Side-chain replacements in a minibinder against holo-[acyl-carrier-protein] synthase

Target, from Chloroflexota: MNSITTGIDLVEVDRFQNLNPRIKERFFCRVFTQRELHGHDQSMQHMAGLFAAKEAAAKALGCGIGKISWQELEILNDPNGKPELILHAHAAEAASQSGWSAWSLSISHTRTYALASVTALIELPAS

Starting binder, 63 residues: MEQEKIQELVEEYIEDRNLSDEDEARALYFLIRAPERGFSAEEVQRMLDGTENPYAFADYFLQ

Modelled complex:
């Protein structure tokens, strides 16, 4: 049985800019992997885009944060600069159980909003 | 301003407790999403005062 799951999320960039610096540091350390922070533009537009991507992935999986963590939904660029969704630990397990065989991520933003979409192909044995 | 008051309430909640990593993540998620959902500072205060389970914040907003 083949099907498609999608998740989409829209985030206001100002939400990140208005955080207390101490809380922003804690939030960033909880949400983003060291690889996501390394070598990348840390503009709030970029970081909001990564957050929206993690949220879109969680929606596509049908899982809430808590059962999986944001860092298990990692977004890194391929050699051509295209963002790719990499699943770890409980997020990878959830995708496997749901039958995810292929998936794609797209991120776009303006000065004020970031948008991400995750689409996955589900391939499960016929029953 | 409502957003600033909400931020203060949630920051105090986080700082006043020894939250687990999961509970902290849920409270921080609440900081990001609560203004988008249109909660007033008064509603946030009641939610914080009435809950013994910090998961309620994030679960409420994960829909």
């Amino acid at each position: 049985m083949n099907s498609i799951t999608t998740g989409i999320d829209l985030v206001e960039v100002d939400r990140f800019q208005n955080l207390n610096p101490r809380i922003k540091e804690r939030f960033f350390c909880r949400v983003f992997t060291q690889r996501e922070l390394h070598g990348h533009d840390q503009s709030m537009q970029h970081m909001a885009g990564l957050f929206a991507a993690k949220e879109a992935a969680a929606k596509a999986l049908g899982c809430g944060i808590g059962k999986i963590s944001w860092q298990e939904l990692e977004i890194l660029n391929d050699p051509n600069g295209k963002p790719e969704l990499i699943l770890h630990a409980h997020a990878a397990e959830a995708a496997s159980q749901s039958g995810w065989s292929a998936w794609s991520l797209s991120i776009s933003h303006t000065r004020t909003y970031a948008l991400a979409s995750v689409t996955a192909l589900i391939e499960l044995p016929a029953s | 301003m409502e957003q600033e008051k909400i931020q203060e309430l949630v920051e105090e909640y986080i700082e006043d407790r020894n939250l687990s990593d999961e509970d902290e993540a849920r409270a921080l998620y609440f900081l990001i999403r609560a203004p988008e959902r249109g909660f007033s500072a008064e509603e946030v205060q009641r939610m914080l005062d009435g809950t013994e389970n910090p998961y309620a914040f994030a679960d409420y907003f994960l829909q």

The site on the target combined basic residues (Arg15, Arg22, Arg26, Arg30, Lys59), nonpolar residues (including Phe16, Phe27, Phe51 and Trp70), acidic Glu55, a strand from Asp9 to Glu12 and a loop from Gly62 to Ser69. All structures and outcomes were computed, not measured. Residues below belong to the binder unless assigned to the target, and "the template" means the best design at that point.

(1) Ala25 to Phe was evaluated, and the mutant was predicted to bind about as strongly as the starting template. The start had no reliable pose, whereas Phe25 lay against target Phe27, Arg30 and Trp70. These contacts brought no evident advantage, and Ala25 stayed.

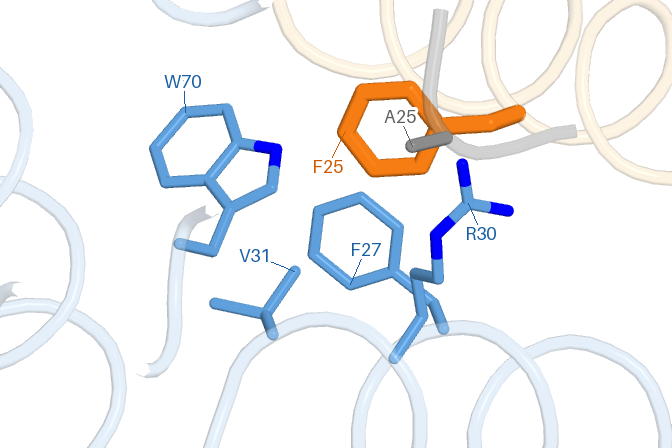
Ala25 to Phe (old side chain gray, new orange), with target Phe27, Arg30, Val31 and Trp70 (blue). In every panel, a dashed line is a polar contact in that particular model; some don't hold up in repeat predictions, and the text doesn't count them.

(2) With Glu24 to Ser, Glu36 to Met and Leu62 to Val, predicted binding was worse. Neither design could be placed reliably, so contacts offered no explanation. The set was dropped.

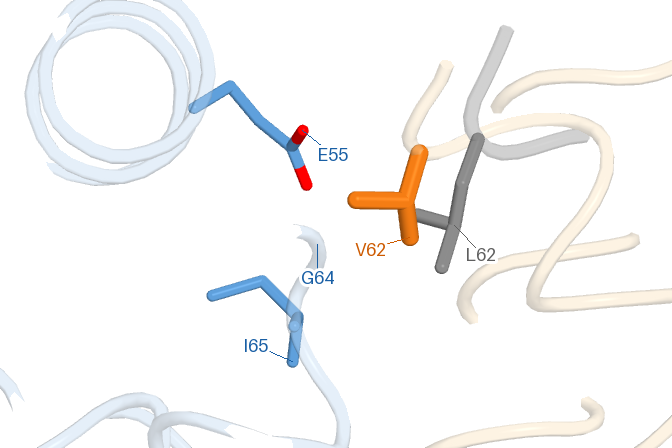
Leu62 to Val, with target Glu55, Gly64 and Ile65.

(3) Tyr29 to Arg, in helix 2, was predicted to outperform the template. The binder now had a defined pose, with Arg29 forming a salt bridge to target Glu55 and resting against target Ile65 and Trp70. A long, positively charged side chain plausibly suited this mix of acidic and nonpolar surface. Arg29 was kept.

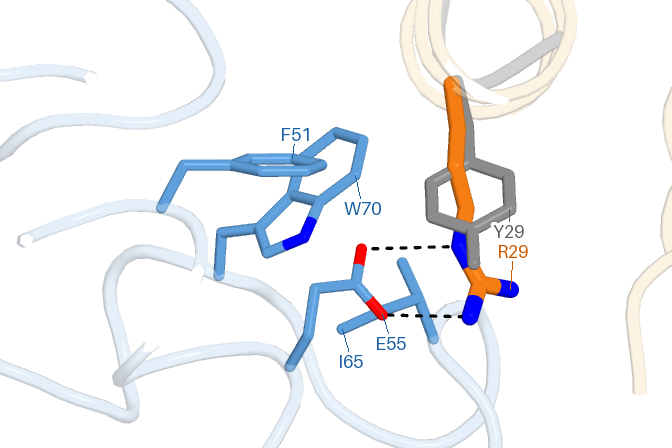
Tyr29 to Arg, with target Phe51, Glu55, Ile65 and Trp70.

(4) Asp21 to Glu, Glu22 to Leu and Glu24 to Ile lowered predicted affinity and were discarded. In the template, Asp21 paired with target Arg30 and Glu24 with target Arg26 and Arg30, while Glu22 only grazed the target. The mutant's pose was uncertain, possibly because isoleucine could not replace the Glu24 salt bridges.

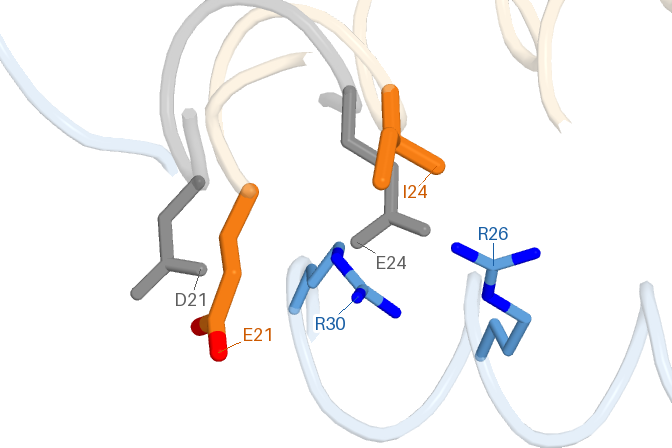
Asp21 to Glu and Glu24 to Ile, with target Arg26 and Arg30.

(5) The predicted outcome for Arg33 to Lys was essentially no change, and Arg33 stayed. Lysine preserved the salt bridge to target Asp9 and added a hydrogen bond to the backbone of target Leu10. Either positive side chain apparently served.

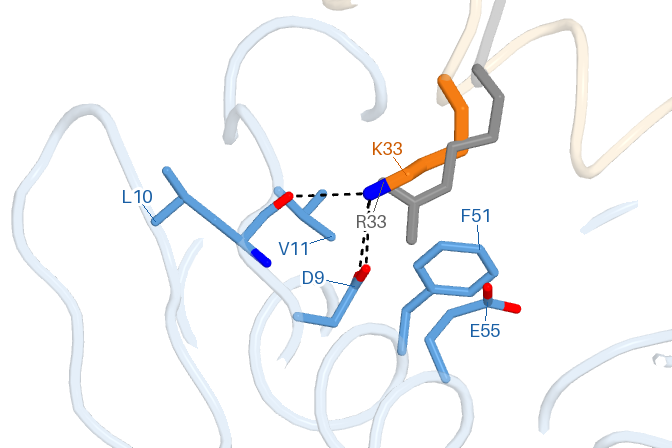
Arg33 to Lys, with target Asp9, Leu10 and Glu55.

(6) Glu22 to Ser, Ile32 to Gly and Glu36 to Met gave far weaker predicted binding, with no dependable pose, and were rejected. Both glutamates had been marginal contacts, but Ile32 had nestled among target Arg15, Leu19, Phe27 and Phe51. Emptying that patch with a helix-weakening glycine was a likely cause, though not an isolated one.

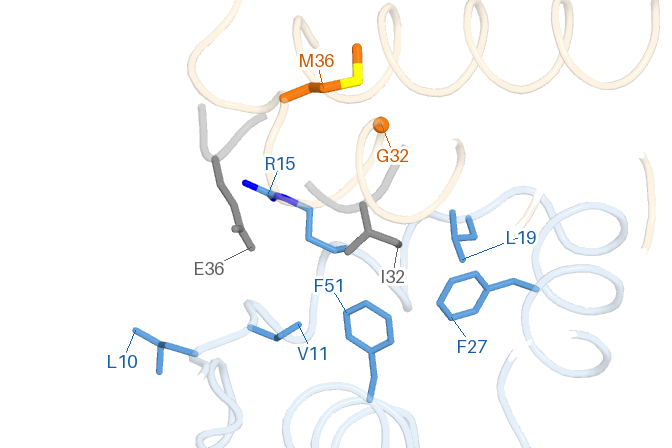
Ile32 to Gly and Glu36 to Met, overlaid on the earlier pose, with target Arg15, Leu19, Phe27 and Phe51.

(7) The Glu36 to Gln mutant was predicted to bind better and became the template. Glutamate had only skimmed the target, whereas glutamine hydrogen-bonded to the backbone of target Glu12 and packed against that residue and target Arg15. The amide supplies a hydrogen-bond donor and probably eased repulsion from the target acid. Elsewhere, Arg33 gained a salt bridge to target Glu55.

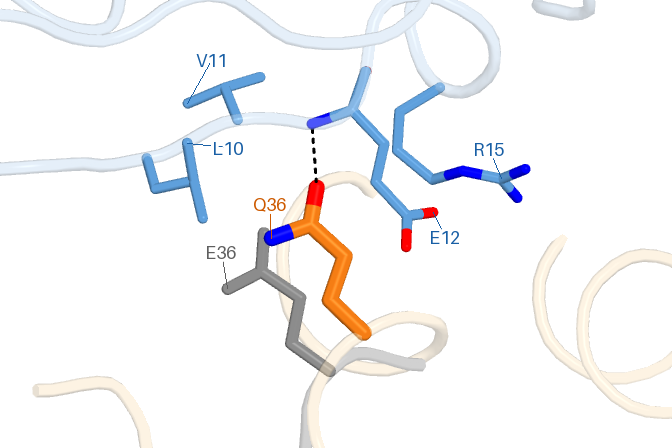
Glu36 to Gln, with target Val11, Glu12 and Arg15.

(8) Arg26 to His underperformed the template in the prediction and was set aside. Arginine had made no lasting contact, while histidine met target Ile65. Helix 1 contacts also shifted, with Glu11 losing a hydrogen bond to target Asn20 and Ile14 leaving target Ile23. Those losses may have outweighed new contacts from Gln3 and Gln7.

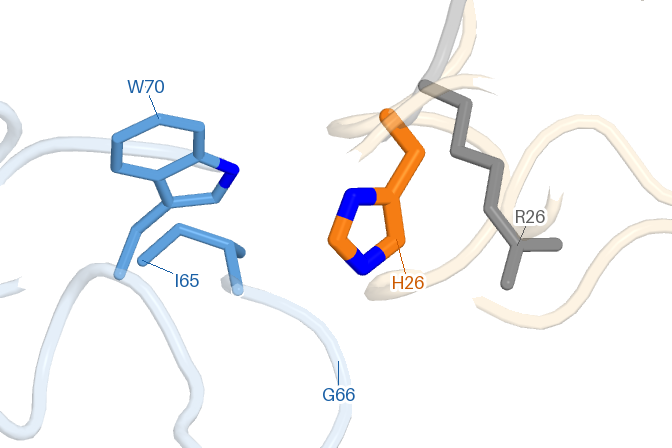
Arg26 to His, with target Ile65, Gly66 and Trp70.

(9) Glu22 to Lys, Ala25 to Gly and Arg26 to His raised predicted affinity and were carried forward. Where Glu22 had brushed target Gly66, Lys22 hydrogen-bonded to its backbone and lay along target Lys67 to Ser69. Position 25 exchanged packing against target Trp70 for a backbone hydrogen bond to it. His26 now met target Gly66 and Trp70 and bonded to the backbone of target Ile68. Since histidine alone had been unfavorable, its effect probably depended on its neighbors, perhaps because glycine allowed a closer approach.

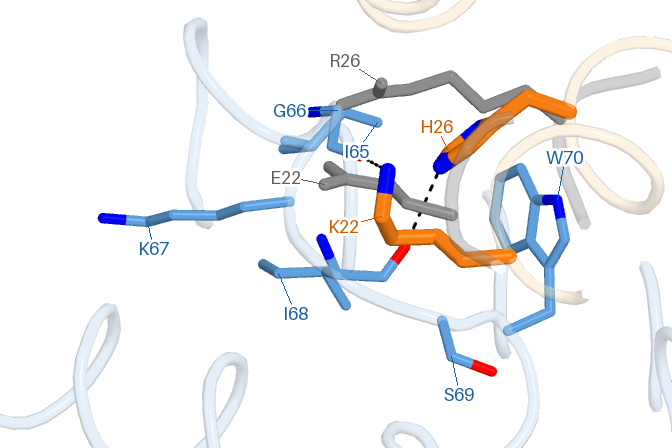
Glu22 to Lys and Arg26 to His, with the old binder overlaid on the new pose beside target Ile65 to Trp70.

(10) The computed outcome for Glu24 to Gly was a large loss, and Glu24 stayed. Its salt bridges and packing with target Arg26 and Arg30 gave way to a glancing contact with the latter. New bridges from Glu11 and Glu15 to target Arg26 did not compensate, suggesting that the acid mattered at this particular position. Glycine may also have loosened the helix.

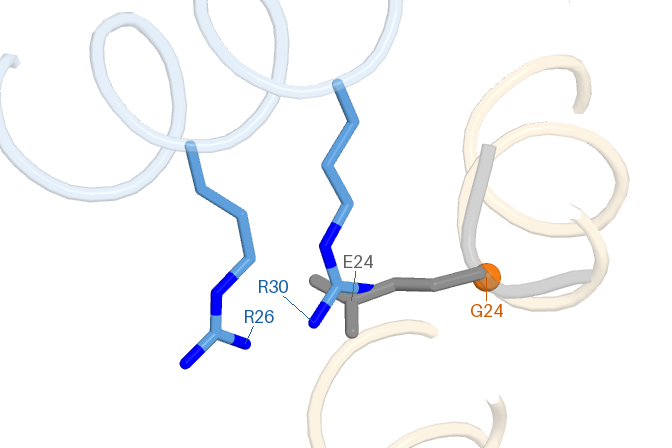
Glu24 to Gly, with target Arg26 and Arg30.

(11) Asp21 to Pro was evaluated, and predicted binding was about as strong as that of the template, which was retained. Proline kept the packing against target Arg30 without the salt bridge, so that charge pair appeared dispensable.

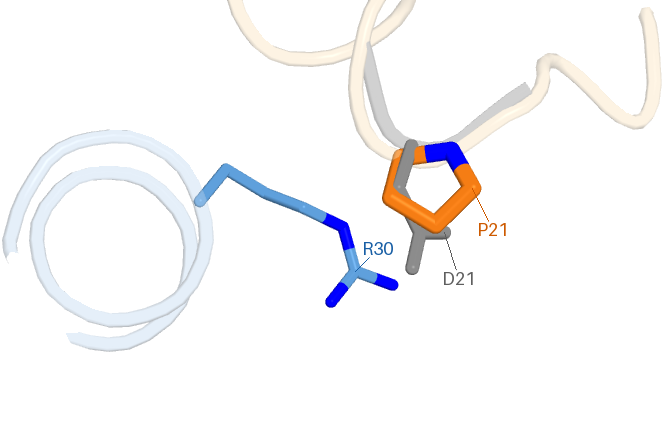
Asp21 to Pro, with target Arg30.

(12) With Leu28 to Trp and Arg29 to Ile, modelled binding was about the same, and neither was adopted. Tryptophan covered the same target residues as leucine: Ile23, Arg26, Phe27 and Arg30. Ile29 gave up the bridge to target Glu55 but contacted target Phe51 and Trp70. Nonpolar packing at either position may have offset the lost charge pair.

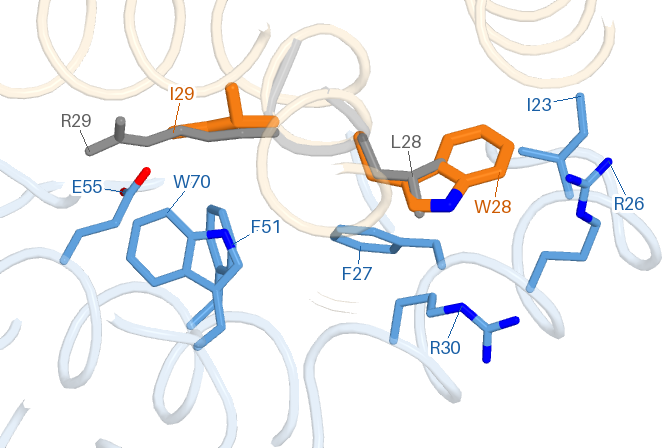
Leu28 to Trp and Arg29 to Ile, with target Phe27, Phe51, Glu55 and Trp70.

(13) Gln3 to Ser, Arg33 to Lys and Pro35 to Asp were together predicted to outperform the template and were kept. Position 3 released target Arg15, while Asp35 added a salt bridge to that arginine, against which proline had only packed. Lys33 retained the bridge to target Asp9 but not the one to target Glu55. Because Lys33 had earlier been neutral, the new charge pair or removal of a helical proline plausibly contributed, although neither was tested alone.

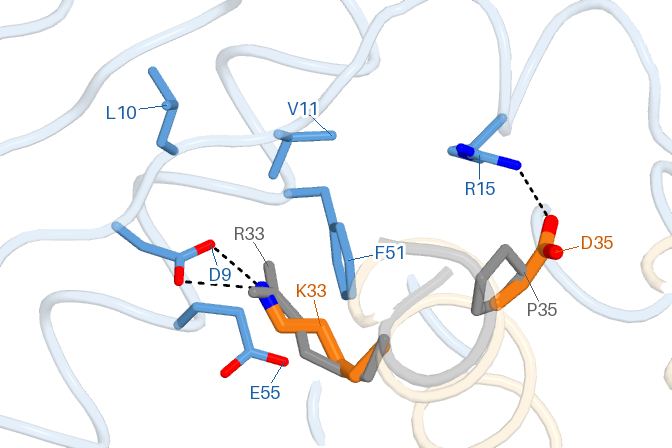
Arg33 to Lys and Pro35 to Asp, with target Asp9, Arg15 and Glu55.

(14) Lys33 to Gly and Asp59 to Phe lowered predicted affinity and were dropped. Glycine lost the bridge to target Asp9 and the packing with target Phe51 and Glu55. In helix 4, Phe59 traded a hydrogen bond to the backbone of target Ile65 for contact with target Gly66. Either loss could have been responsible.

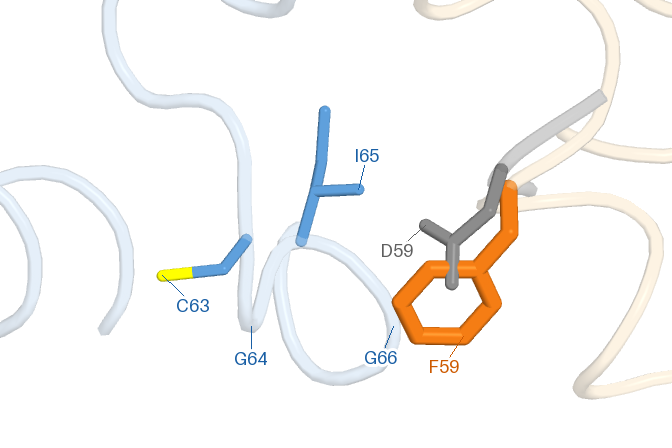
Asp59 to Phe, with target Cys63 to Gly66.

(15) The predicted outcome for Asp21 to Tyr, Glu24 to Trp and Leu62 to Asp was a large loss, without a reliable pose, and the template stood. The aromatic residues removed both acids facing target Arg30, while Asp62 put a charge where leucine had rested against nonpolar target Ala58 and Ile65. Both kinds of mismatch may have contributed.

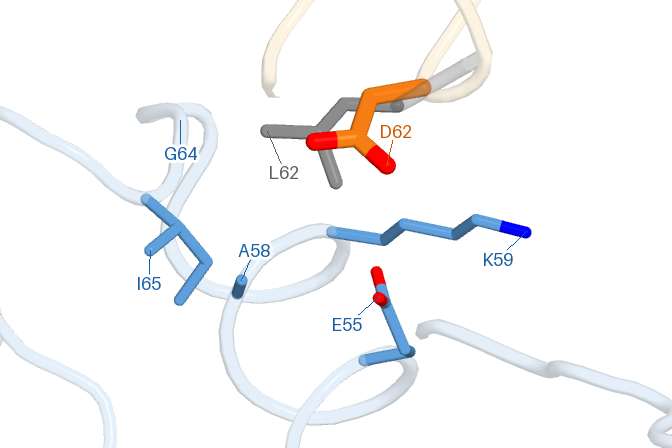
Leu62 to Asp, with target Glu55, Ala58, Lys59 and Ile65.

(16) Ile32 to Val and Glu52 to Pro gave stronger predicted binding and entered the template. Valine stayed against target Phe27 and Phe51 and exchanged target Leu19 for Phe16. Loop position 52 made no persistent contact before or after. Valine may have fitted the aromatic patch better, or proline may have stiffened the loop; the two effects were not separated.

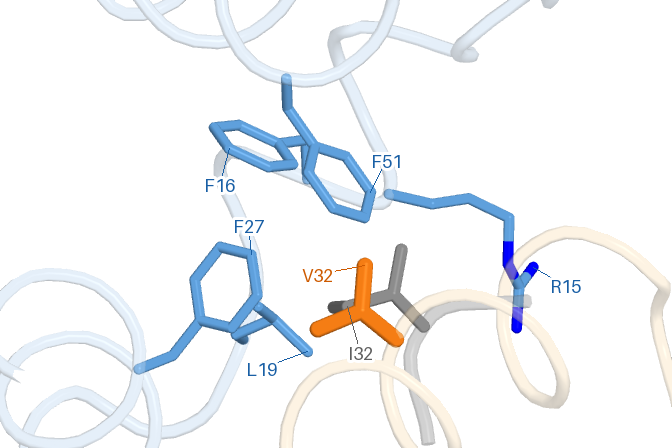
Ile32 to Val, with target Phe16, Leu19, Phe27 and Phe51.

(17) The mutant with Ile6 to Ser and Arg37 to His was predicted to bind about equally well and was not adopted. Position 6 remained off the interface. Histidine removed a positive charge near target Lys59, so that repulsion had perhaps cost little.

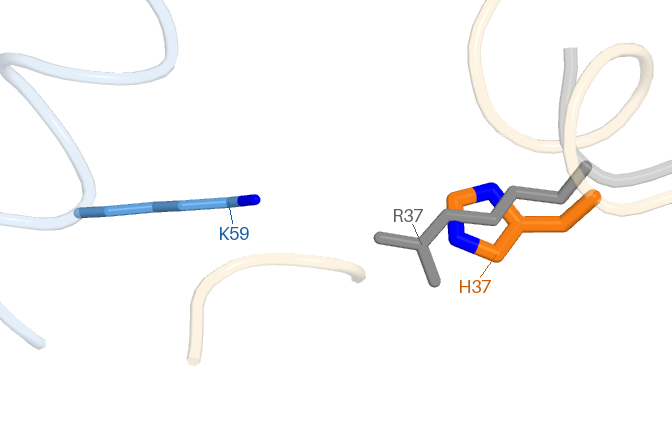
Arg37 to His, with target Lys59.

(18) Tyr55 to Gly and Phe61 to Leu performed like the template in the prediction and were not kept. Contact between position 55 and target Gly66 became faint, and position 61 lost its slight touch on target Lys59. Neither ring appeared important to the interface.

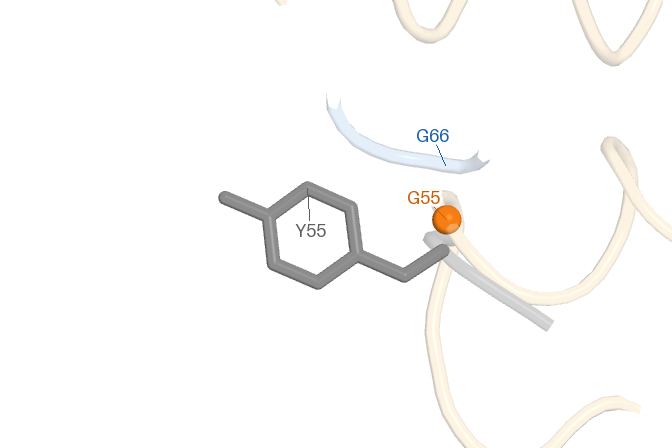
Tyr55 to Gly, with target Gly66.

(19) Glu24 to Tyr, Leu31 to Met and Gln36 to Leu sharply lowered predicted affinity and were rejected. Tyr24 offered a hydrogen bond to target Arg26 in place of the salt bridges, and Leu36 lost the bond to the backbone of target Glu12. Met31 made fuller contact with target Ile23. The result agreed with a need for an acid at position 24, though Leu36 may have shared the cost.

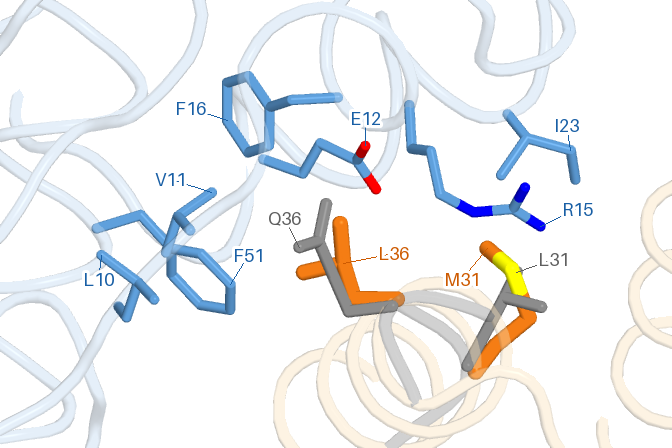
Gln36 to Leu and Leu31 to Met, with target Val11, Glu12, Arg15 and Ile23.

Mutant 16 was the best design overall, with a confidently modelled interface and far better predicted binding than the start.

Final binder: MESEKIQELVEEYIEDRNLSDKDEGHALRFLVKADQRGFSAEEVQRMLDGTPNPYAFADYFLQ

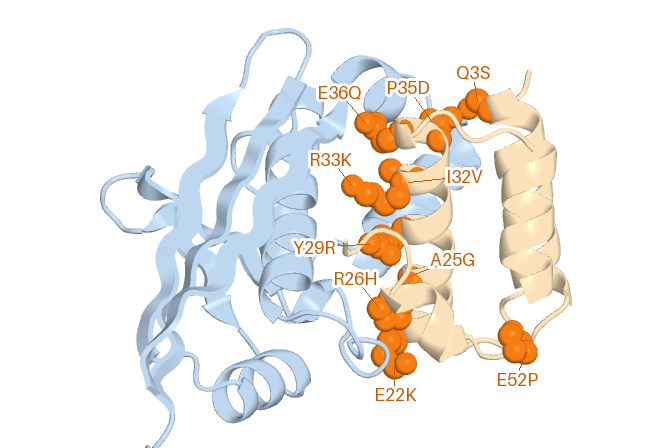
The final complex, with the target pale blue, the binder pale orange and side chains that differ from the start as orange spheres.

The predictions favored a binder whose helix 2 presented a nonpolar center flanked by matched charges. The clearest preference was for glutamate at position 24, facing target Arg26 and Arg30. At the center, Leu28 and a branched aliphatic residue at 32 covered the target phenylalanines. Arg29 paired with target Glu55, although isoleucine served alongside Trp28. Lysine or arginine at 33 met target Asp9, Asp35 met target Arg15, and a neutral amide at 36 suited the backbone of target Glu12.

Along the target loop and Trp70, the predictions favored Lys22, Gly25 and His26 as a group, with further loop contacts from Asp59 and Leu62. Positions 21, 37, 55 and 61 tolerated some change. The predictions argued against removing the acid at 24 or introducing His26 alone. Less directly, from combined replacements, they also disfavored glycine at 32 or 33, a nonpolar residue at 36 or 59, and an acid at 62.